# Minibinder substitutions at the surface of MazF

The binder covered a largely hydrophobic surface of MazF, the toxin of a MazE/MazF toxin–antitoxin pair from Campylobacterota. This surface ran from a group of strands, past neighbouring loops, to the C-terminal helix. All structures described here were computed, and every statement about better or worse binding came from a calculated assessment of the interface rather than a measurement.

Target sequence: MVVLQNSIFKSKNIFYMNMGKNIGFEQDGKGDNFVRPVVIVKGFNKNMFFGIPLSTKIKEGKFYYRFSFYKKDKEVENIALLSQMRLFSTKRLLNKISMMNIDDFKNMKNKFKELID

Starting binder sequence: MSEYIKMKTAELGAEVINDYLAAGRPVTVYRIAEKARERLIAKGITDNYTVDEVYEFLKIAFS

The predicted pose of the binder on its target:
């Protein structure tokens, strides 16, 4: 798979990303990497960023922020998994697929801050 | 804090958040700083920073 040059990333961008350790049974057994969308919350430096993984398995509750974005020509609904925020290496990033709108981004960040304040 | 220490501290702080949230436990930034500092020491990364110094950094990092 050819990974596009994606050393440039910005807040609100949604990328596909390699997740987990990429090896072992917990990674679907056949050496496959977990690939999951992530929203970039903010850069830490040119090699690291804070990100929140997304899921299509819609759930309600204080640990989830529900929103929609366009993937190509289709609007898709996802939740941001607020309890799974991590500092990730940019080496995990594959390709940019979308951008979160500013209102959802602000609301998601506020909901996350409520969990730790 | 050096850039390396800032990176490790932010990484450990996020781990603490996730552990608390996975357990359904309330957590404050100050508690995160306490636990992140414990992890910095336990992993042999640094013991040069007080909880207050880690706290001030994490407030900015998670802002």
């Amino acid at each position: 798979m050819v990974v596009l040059q994606n050393s440039i990333f910005k807040s609100k961008n949604i990328f596909y990303m390699n997740m987990g350790k990429n090896i072992g049974f917990e990674q679907d057994g056949k050496g496959d990497n977990f690939v999951r969308p992530v929203v970039i919350v903010k850069g830490f430096n040119k090699n690291m960023f804070f990100g929140i993984p997304l899921s299509t398995k819609i759930k309600e509750g204080k640990f989830y922020y529900r929103f929609s974005f366009y993937k190509k020509d289709k609007e898709v609904e996802n939740i941001a998994l607020l309890s799974q925020m991590r500092l990730f290496s940019t080496k995990r990033l594959l390709n940019k697929i979308s951008m979160m709108n500013i209102d959802d981004f602000k609301n998601m960040k506020n909901k996350f801050k409520e969990l730790i304040d | 804090m050096s850039e390396y220490i800032k990176m490790k501290t932010a990484e450990l702080g996020a781990e603490v958040i996730n552990d608390y949230l996975a357990a359904g436990r309330p957590v404050t930034v100050y508690r995160i700083a306490e636990k992140a500092r414990e992890r910095l020491i336990a992993k042999g990364i640094t013991d040069n920073y007080t909880v207050d110094e880690v706290y001030e950094f994490l407030k900015i990092a998670f802002s």

In the starting model, binder Met7, Ala10 and Phe57 gathered around target Phe44 on the strands, with binder Ala61 and Phe62 against target Phe50. Binder Ile17, Val27, Val29, Ile32 and Phe62 surrounded Ile116 of the target helix. Binder Asn18 and Leu21 faced the target loops, and the backbone at the end of binder helix 3 hydrogen-bonded to target Lys42.

Each round made substitutions in the running best, which was initially the starting binder.

## Round 1: Ala10→Ser and Glu15→Asp

Together, Ala10→Ser and Glu15→Asp were predicted to diminish binding sharply. In binder helix 1, Ala10 had rested against target Phe44, while Glu15 had no stable partner. The variant could not be placed reliably on the target. A hydroxyl may have been unwelcome beside the aromatic ring, and both new residues generally favor helices less than those they replaced, but their effects were not separated. Neither was kept.

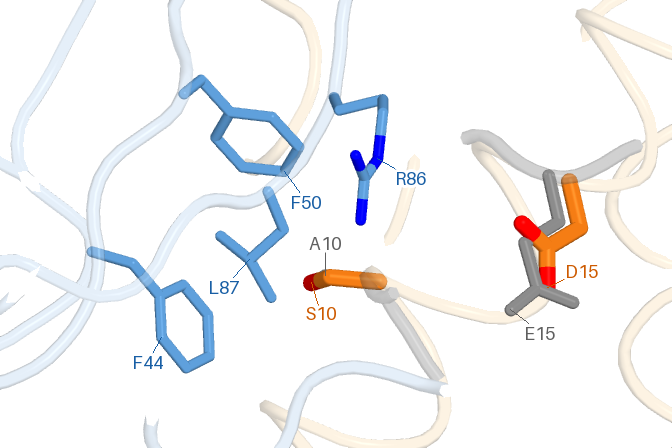
Binder Ala10→Ser and Glu15→Asp, with old side chains in gray, new ones in orange, and target Phe44, Phe50, Arg86 and Leu87 in blue. Throughout, dashed lines are the polar contacts of just the one model drawn; a bond that most other predictions lack is treated as absent in the text.

## Round 2: Val29→Thr

Val29→Thr was predicted to diminish binding and was dropped. Val29, in binder helix 2, had both packed against target Ile116 and shared a backbone hydrogen bond with it. Threonine has a similar shape, with a hydroxyl in place of a methyl, yet here it only grazed that residue. Losing the packing and the hydrogen bond together probably accounted for the cost.

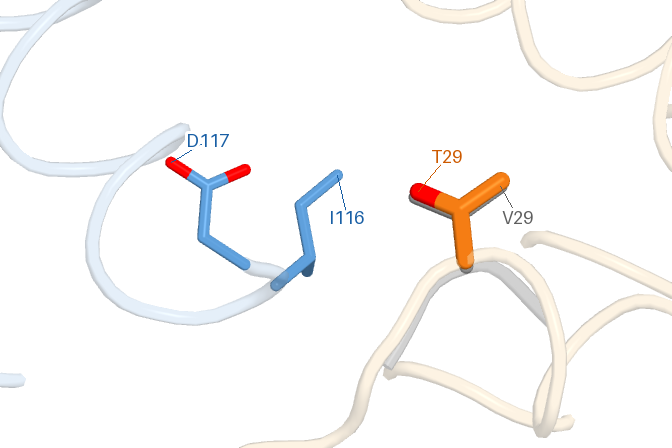
Binder Val29→Thr beside target Ile116 and Asp117.

## Round 3: Asn18→Tyr

Predicted binding diminished greatly with Asn18→Tyr. From binder helix 1, Asn18 had lain against target Gln84 and hydrogen-bonded to the backbone of target Met85. With tyrosine, no dependable bound arrangement emerged. A short amide suits an exposed stretch of backbone, and the much larger phenol probably could not reproduce that geometry. Asparagine stayed.

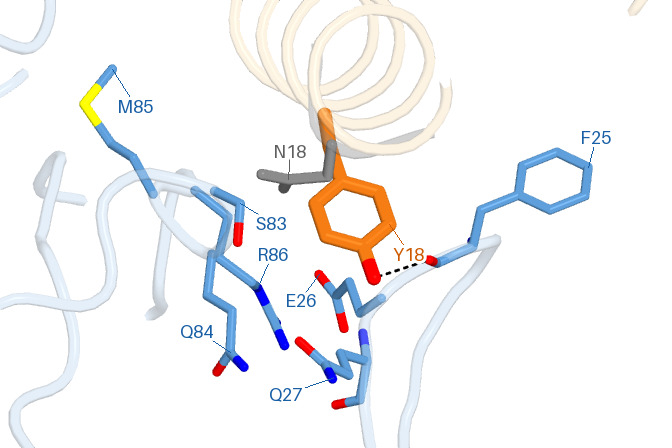
Binder Asn18→Tyr with target Phe25 to Gln27 and Ser83 to Arg86.

## Round 4: Met7→Arg and Asn48→Lys

The pair Met7→Arg and Asn48→Lys was predicted to diminish binding severely and was discarded. Met7 of binder helix 1 had covered target Phe44 and Met48, whereas binder loop residue Asn48 made no lasting contact. The variant's position on the target was uncertain. Putting a charge on a hydrophobic patch seemed the likelier cause, although the arginine was not tested alone.

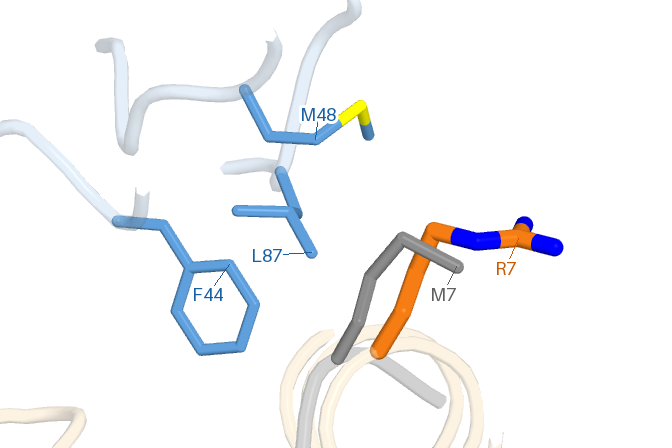
Binder Met7→Arg near target Phe44, Met48 and Leu87.

## Round 5: Ser63→Ala

Ser63→Ala left predicted binding essentially unchanged. The binder's terminal serine had only brushed target Lys42 and Lys113, and the alanine hydrogen-bonded to that same Lys42 through its backbone. Such a bond needs no side-chain hydroxyl, which may explain the tolerance. The running best retained serine.

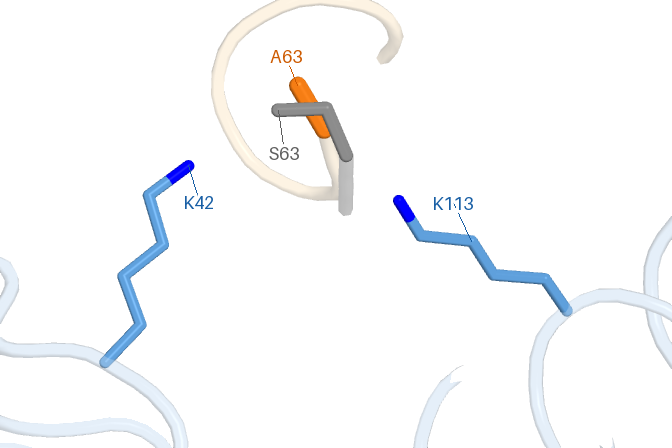
Binder Ser63→Ala with target Lys42 and Lys113.

## Round 6: Leu21→Ala

Shortening a helix 1 side chain with Leu21→Ala was predicted to diminish binding. The leucine had reached target Phe63, Ser83 and Leu115. Alanine still met the loop residues but no longer reached Leu115 on the target helix, suggesting that a methyl group left this mostly hydrophobic space underfilled. The substitution was not carried forward.

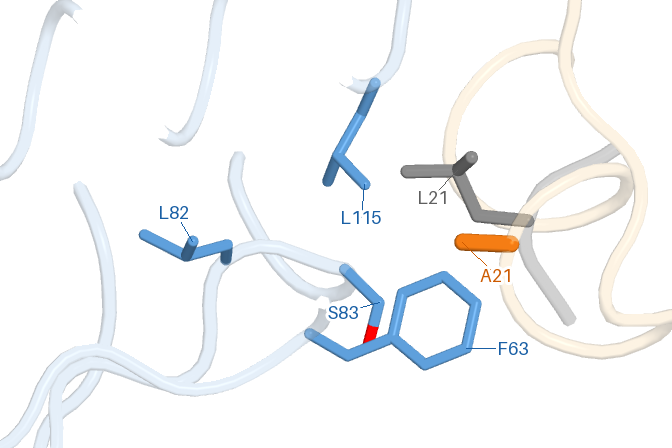
Binder Leu21→Ala among target Phe63, Leu82, Ser83 and Leu115.

## Round 7: Asn18→Ile

Asn18→Ile was predicted to diminish binding by a wide margin and was rejected. The model gave no trustworthy placement from which to read new contacts. Isoleucine is close to asparagine in size, but its branched, nonpolar side chain cannot hydrogen-bond to the backbone of target Met85. Taken with round 3, this suggested that the site needed a suitably positioned polar group as well as modest size.

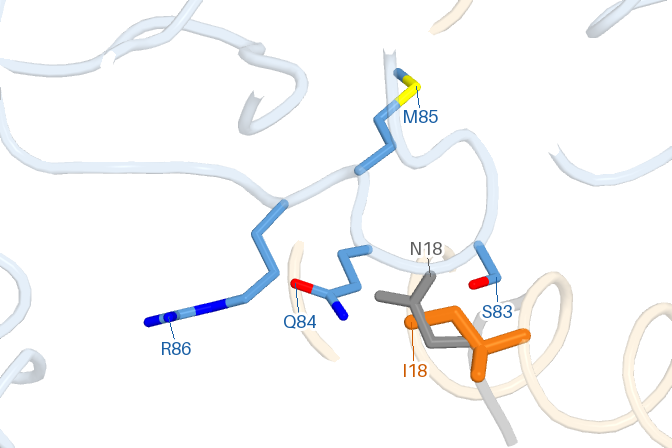
Binder Asn18→Ile alongside target Ser83, Gln84, Met85 and Arg86.

## Round 8: Glu3→Pro and Ile32→Arg

With Glu3→Pro and Ile32→Arg, predicted binding diminished steeply. Binder Glu3 had made only glancing contact with target Phe44 and Asn45, while Ile32 of binder helix 2 had pressed against target Ile116. No reliable complex was obtained for the variant. Arginine may have disrupted the hydrophobic cluster, proline may have disturbed the start of helix 1, or both. The running best stood.

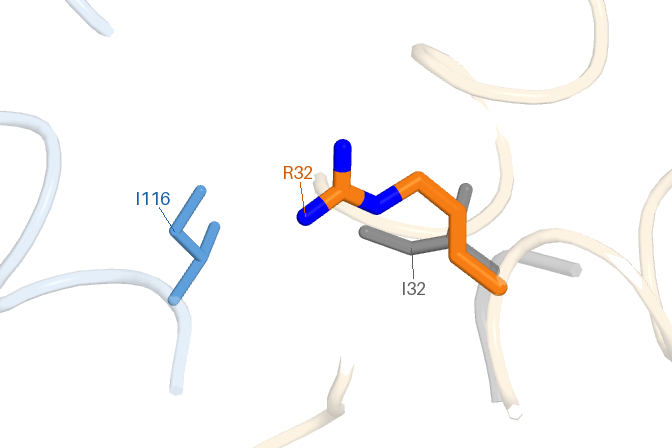
Binder Ile32→Arg next to target Ile116.

## Round 9: Pro26→Val

Pro26→Val was predicted to boost binding. In the loop between binder helices 1 and 2, the proline had no consistent contact with the target, whereas valine settled against target Leu115. The gain plausibly came from covering more of the hydrophobic face of the target helix, perhaps helped by releasing the backbone from the proline ring. This variant became the running best.

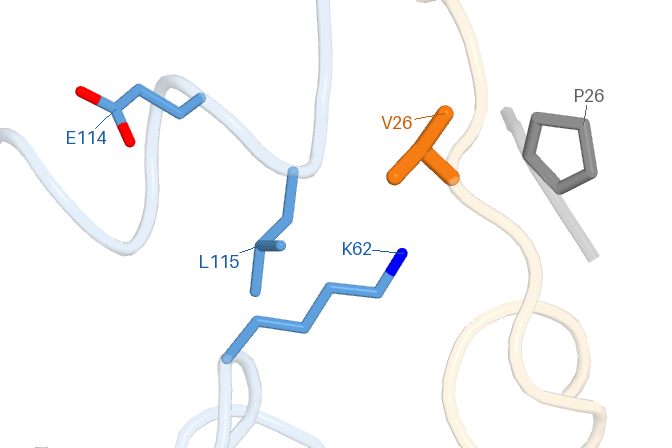
Binder Pro26→Val with target Lys62, Glu114 and Leu115.

## Round 10: Glu3→Gln and Asn18→Ile

Added to the Val26 design, Glu3→Gln and Asn18→Ile were predicted to diminish binding heavily. In that design, binder Glu3 had hydrogen-bonded to target Asn45, and binder Asn18 still bonded to the backbone of target Met85. The variant had no convincing bound position. Because Asn18→Ile alone had done similar damage in round 7, it was probably sufficient here, leaving the glutamine's effect unknown. Both were dropped.

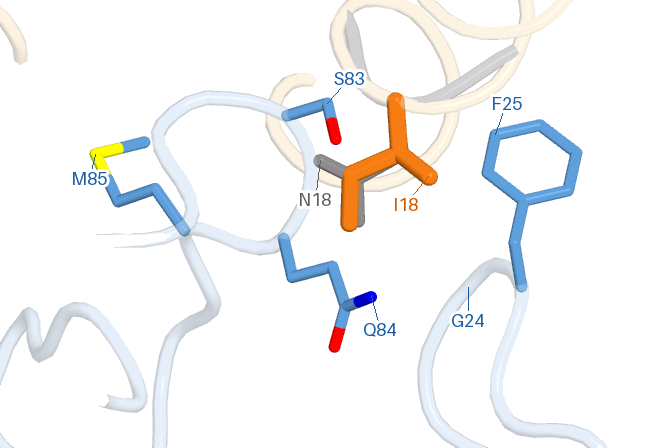
Binder Asn18→Ile, overlaid on the earlier design's pose, with target Gly24, Phe25 and Ser83 to Met85.

## Round 11: Ile17→Ser and Ala22→Ile

Combining Ile17→Ser with Ala22→Ile greatly diminished predicted binding, so neither was retained. In binder helix 1, Ile17 had nestled against target Phe112 and Ile116, and Ala22 had no regular partner. The variant's contacts could not be assigned with confidence. A small polar serine would probably cover those hydrophobic residues poorly, though the added bulk at binder position 22 could also have contributed.

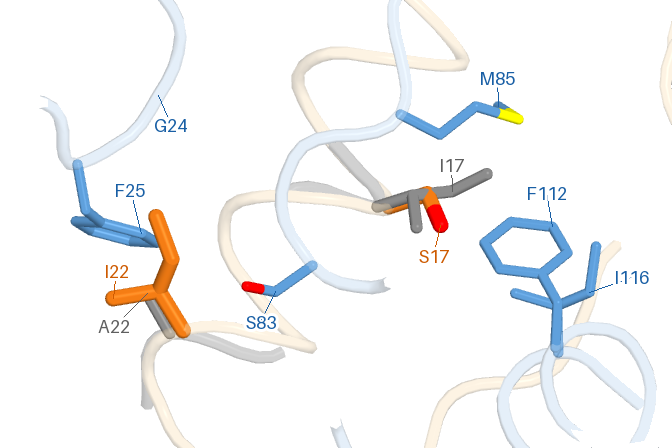
Binder Ile17→Ser and Ala22→Ile, superimposed on the earlier design's pose, with target residues including Phe25, Met85, Phe112 and Ile116.

## Round 12: Leu21→Phe and Val29→Thr

Leu21→Phe and Val29→Thr together were predicted to boost binding. Binder Phe21 kept the leucine's contacts with target Phe63, Ser83 and Leu115 and extended to target Leu82, Phe112 and Ile116. Its broad ring thus bridged the target's loops and helix.

Binder Val29 had by this stage only packed against target Ile116. The threonine instead hydrogen-bonded to that residue's backbone through both its own backbone and its hydroxyl. Elsewhere, a backbone hydrogen bond between binder Val27 and target Asp117 disappeared.

Fuller packing at binder position 21 was an attractive explanation, given that alanine there and Val29→Thr alone had each fared worse. However, phenylalanine was never tested separately and threonine made different contacts this time, so the gain belonged to the pair. Both joined Val26 in the running best.

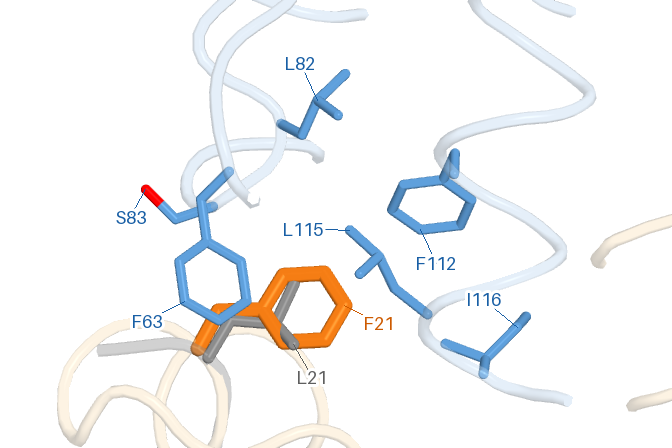
Binder Leu21→Phe amid target Phe63, Leu82, Ser83, Phe112, Leu115 and Ile116.

## Round 13: Lys6→Arg

No appreciable change in binding was predicted for Lys6→Arg. Either side chain, projecting from binder helix 1, merely skimmed target Phe44. Exchanging one long, positively charged residue for another at the rim apparently mattered little, and lysine remained.

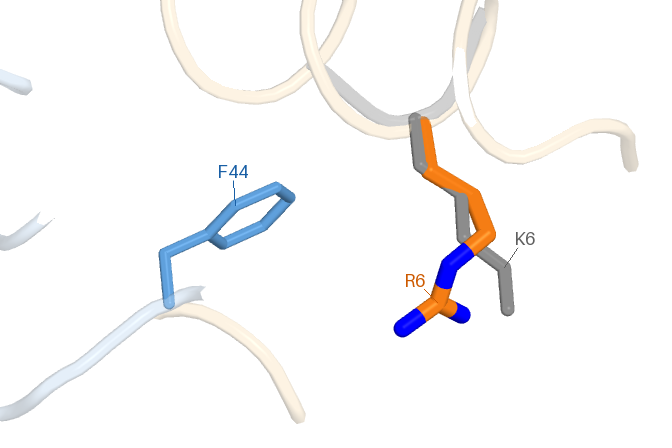
Binder Lys6→Arg near target Phe44.

## Round 14: Thr28→Ser and Ile60→Val

Predicted binding held about steady with Thr28→Ser and Ile60→Val. Binder loop residue Thr28 had leaned on target Asp117, while serine made only light contact with target Ile116 and Asp117. In binder helix 3, Val60 preserved the isoleucine's backbone hydrogen bond to target Lys42. The carbon removed from each side chain seemed dispensable, but the pair was not adopted.

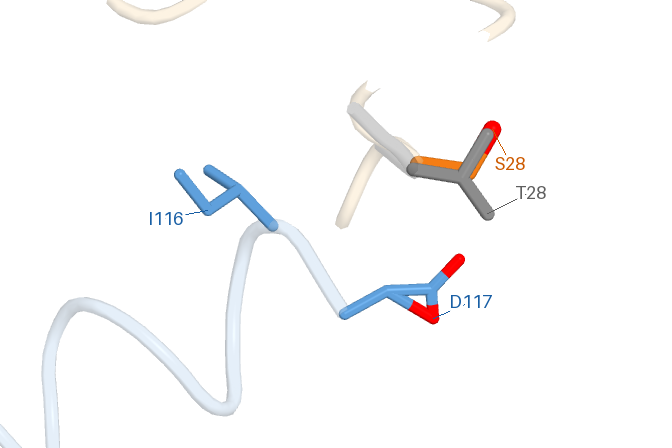
Binder Thr28→Ser beside target Ile116 and Asp117.

## Round 15: Thr29→Ile and Thr50→Ser

Thr29→Ile with Thr50→Ser was predicted to leave binding much as it was. Binder Ile29 kept the backbone-to-backbone hydrogen bond with target Ile116 and replaced the hydroxyl's bond with nonpolar packing, possibly an even trade. Binder loop position 50 had no persistent target contact before or after. The running best kept both threonines.

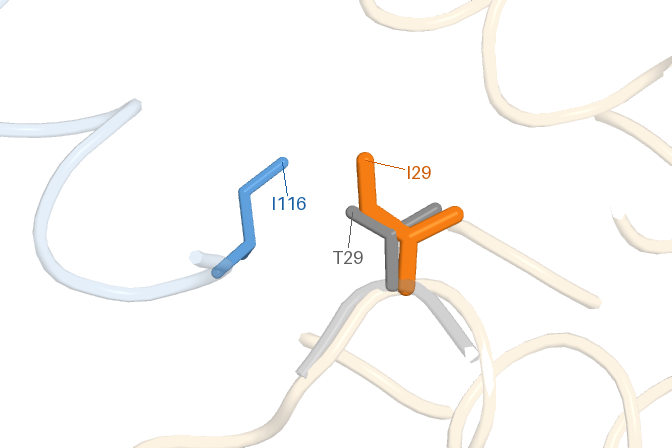
Binder Thr29→Ile with target Ile116.

## Round 16: Glu3→Ile and Phe62→Trp

Glu3→Ile and Phe62→Trp were predicted to diminish binding strongly and were set aside. Binder position 3 lost a faint contact with target Asn45, while Trp62 in binder helix 3 met target Phe50 and Ile116 just as phenylalanine had. Binder Ala61 lost its packing against target Phe50, and binder Asn18 gained a hydrogen bond to the backbone of target Ser83. The larger indole may have crowded its neighbour, but these modest contact changes did not explain so large a decline.

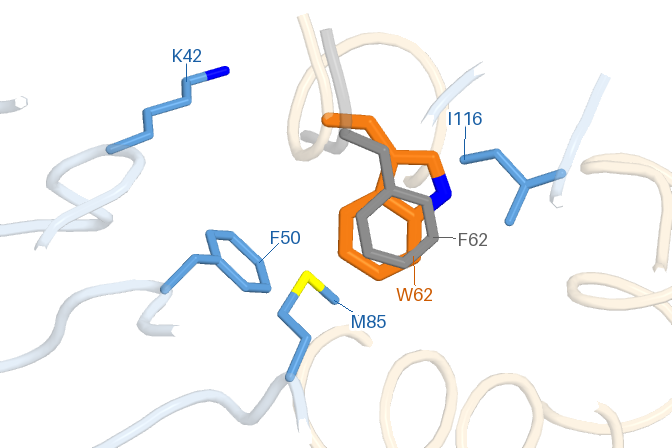
Binder Phe62→Trp among target Lys42, Phe50, Met85 and Ile116.

## Round 17: Lys8→Arg

Lys8→Arg made little difference to predicted binding. The lysine, in binder helix 1, had no settled target contact, and arginine only just reached target Gln27. The charge was conserved and the new contact was presumably too slight to matter. The running best was unchanged.

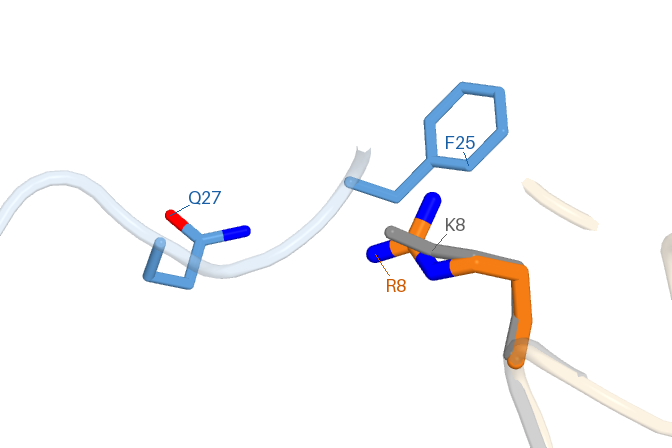
Binder Lys8→Arg with target Phe25 and Gln27.

## Round 18: Asn18→Tyr and Val27→Tyr

For Asn18→Tyr with Val27→Tyr, the prediction was greatly diminished binding. Binder Asn18 had maintained its contacts with target Gln84 and Met85, and binder loop residue Val27 had shared a backbone hydrogen bond with target Leu115. How the variant would sit was unresolved. Round 3 pointed to the loss of asparagine as a sufficient cause, so little could be inferred about Tyr27. Neither tyrosine was kept.

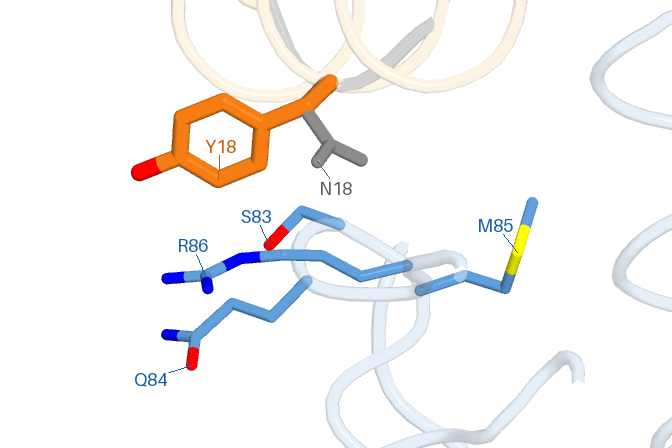
Binder Asn18→Tyr, placed on the earlier design's pose, with target Ser83 to Arg86.

## Round 19: Ile32→Val and Ser63→Thr

Ile32→Val and Ser63→Thr were predicted to diminish binding. The shorter valine in binder helix 2 no longer held contact with target Ile116. Binder Ser63, which in the running best hydrogen-bonded to target Lys42 through both backbone and side chain, gave way to a threonine that scarcely met it. Either loss could have mattered, and new packing between binder Glu11 and target Glu26 apparently did not compensate. The pair was discarded.

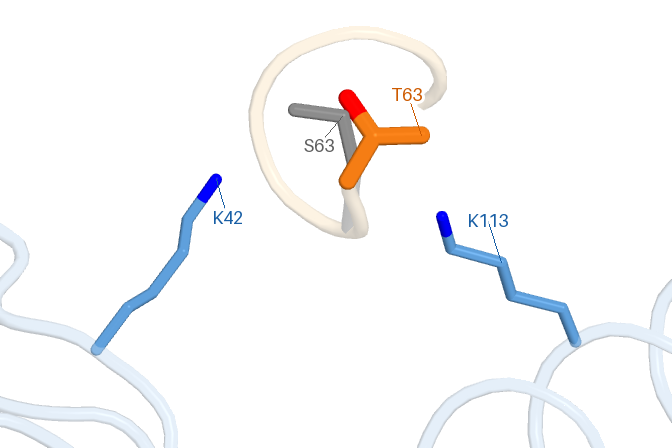
Binder Ser63→Thr near target Lys42 and Lys113.

## The final design

The overall best was the round 12 design, carrying Leu21→Phe, Pro26→Val and Val29→Thr. Together these were predicted to boost binding greatly over the starting binder, and the interface was modelled with confidence.

Final binder sequence: MSEYIKMKTAELGAEVINDYFAAGRVVTTYRIAEKARERLIAKGITDNYTVDEVYEFLKIAFS

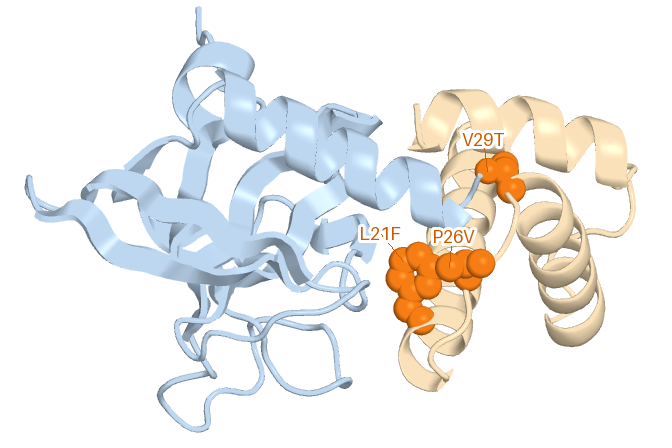
The whole final complex, with the target in pale blue, the binder in pale orange, and the substituted binder side chains Phe21, Val26 and Thr29 as orange spheres.

## What this target wanted from a binder

The predictions favored thorough hydrophobic coverage of target Phe112, Leu115 and Ile116. In the best binder, this came from isoleucines at positions 17 and 32, valine at 26 and a large aromatic side chain at 21. Alongside Phe21, binder position 29 accepted threonine or isoleucine, each with a backbone hydrogen bond to target Ile116. Over the strands, the favored designs kept nonpolar binder Met7, Ala10 and Phe57 against target Phe44, and binder Ala61 and Phe62 against target Phe50, although binder positions 57 and 61 were never varied.

The clearest polar preference was for binder Asn18, whose compact amide reached the backbone of target Met85. Every variant with tyrosine or isoleucine there was predicted to bind far less well. The binder's C-terminal backbone also engaged target Lys42, while conservative changes at binder positions 6, 8, 28, 50 and 60 appeared roughly neutral.

Beyond replacing Asn18, the predictions argued against shrinking binder position 21. With less certainty, because the evidence came from paired substitutions, they also disfavored polar or charged side chains at binder positions 7, 10, 17 and 32, a shorter one at 32, and tryptophan at 62.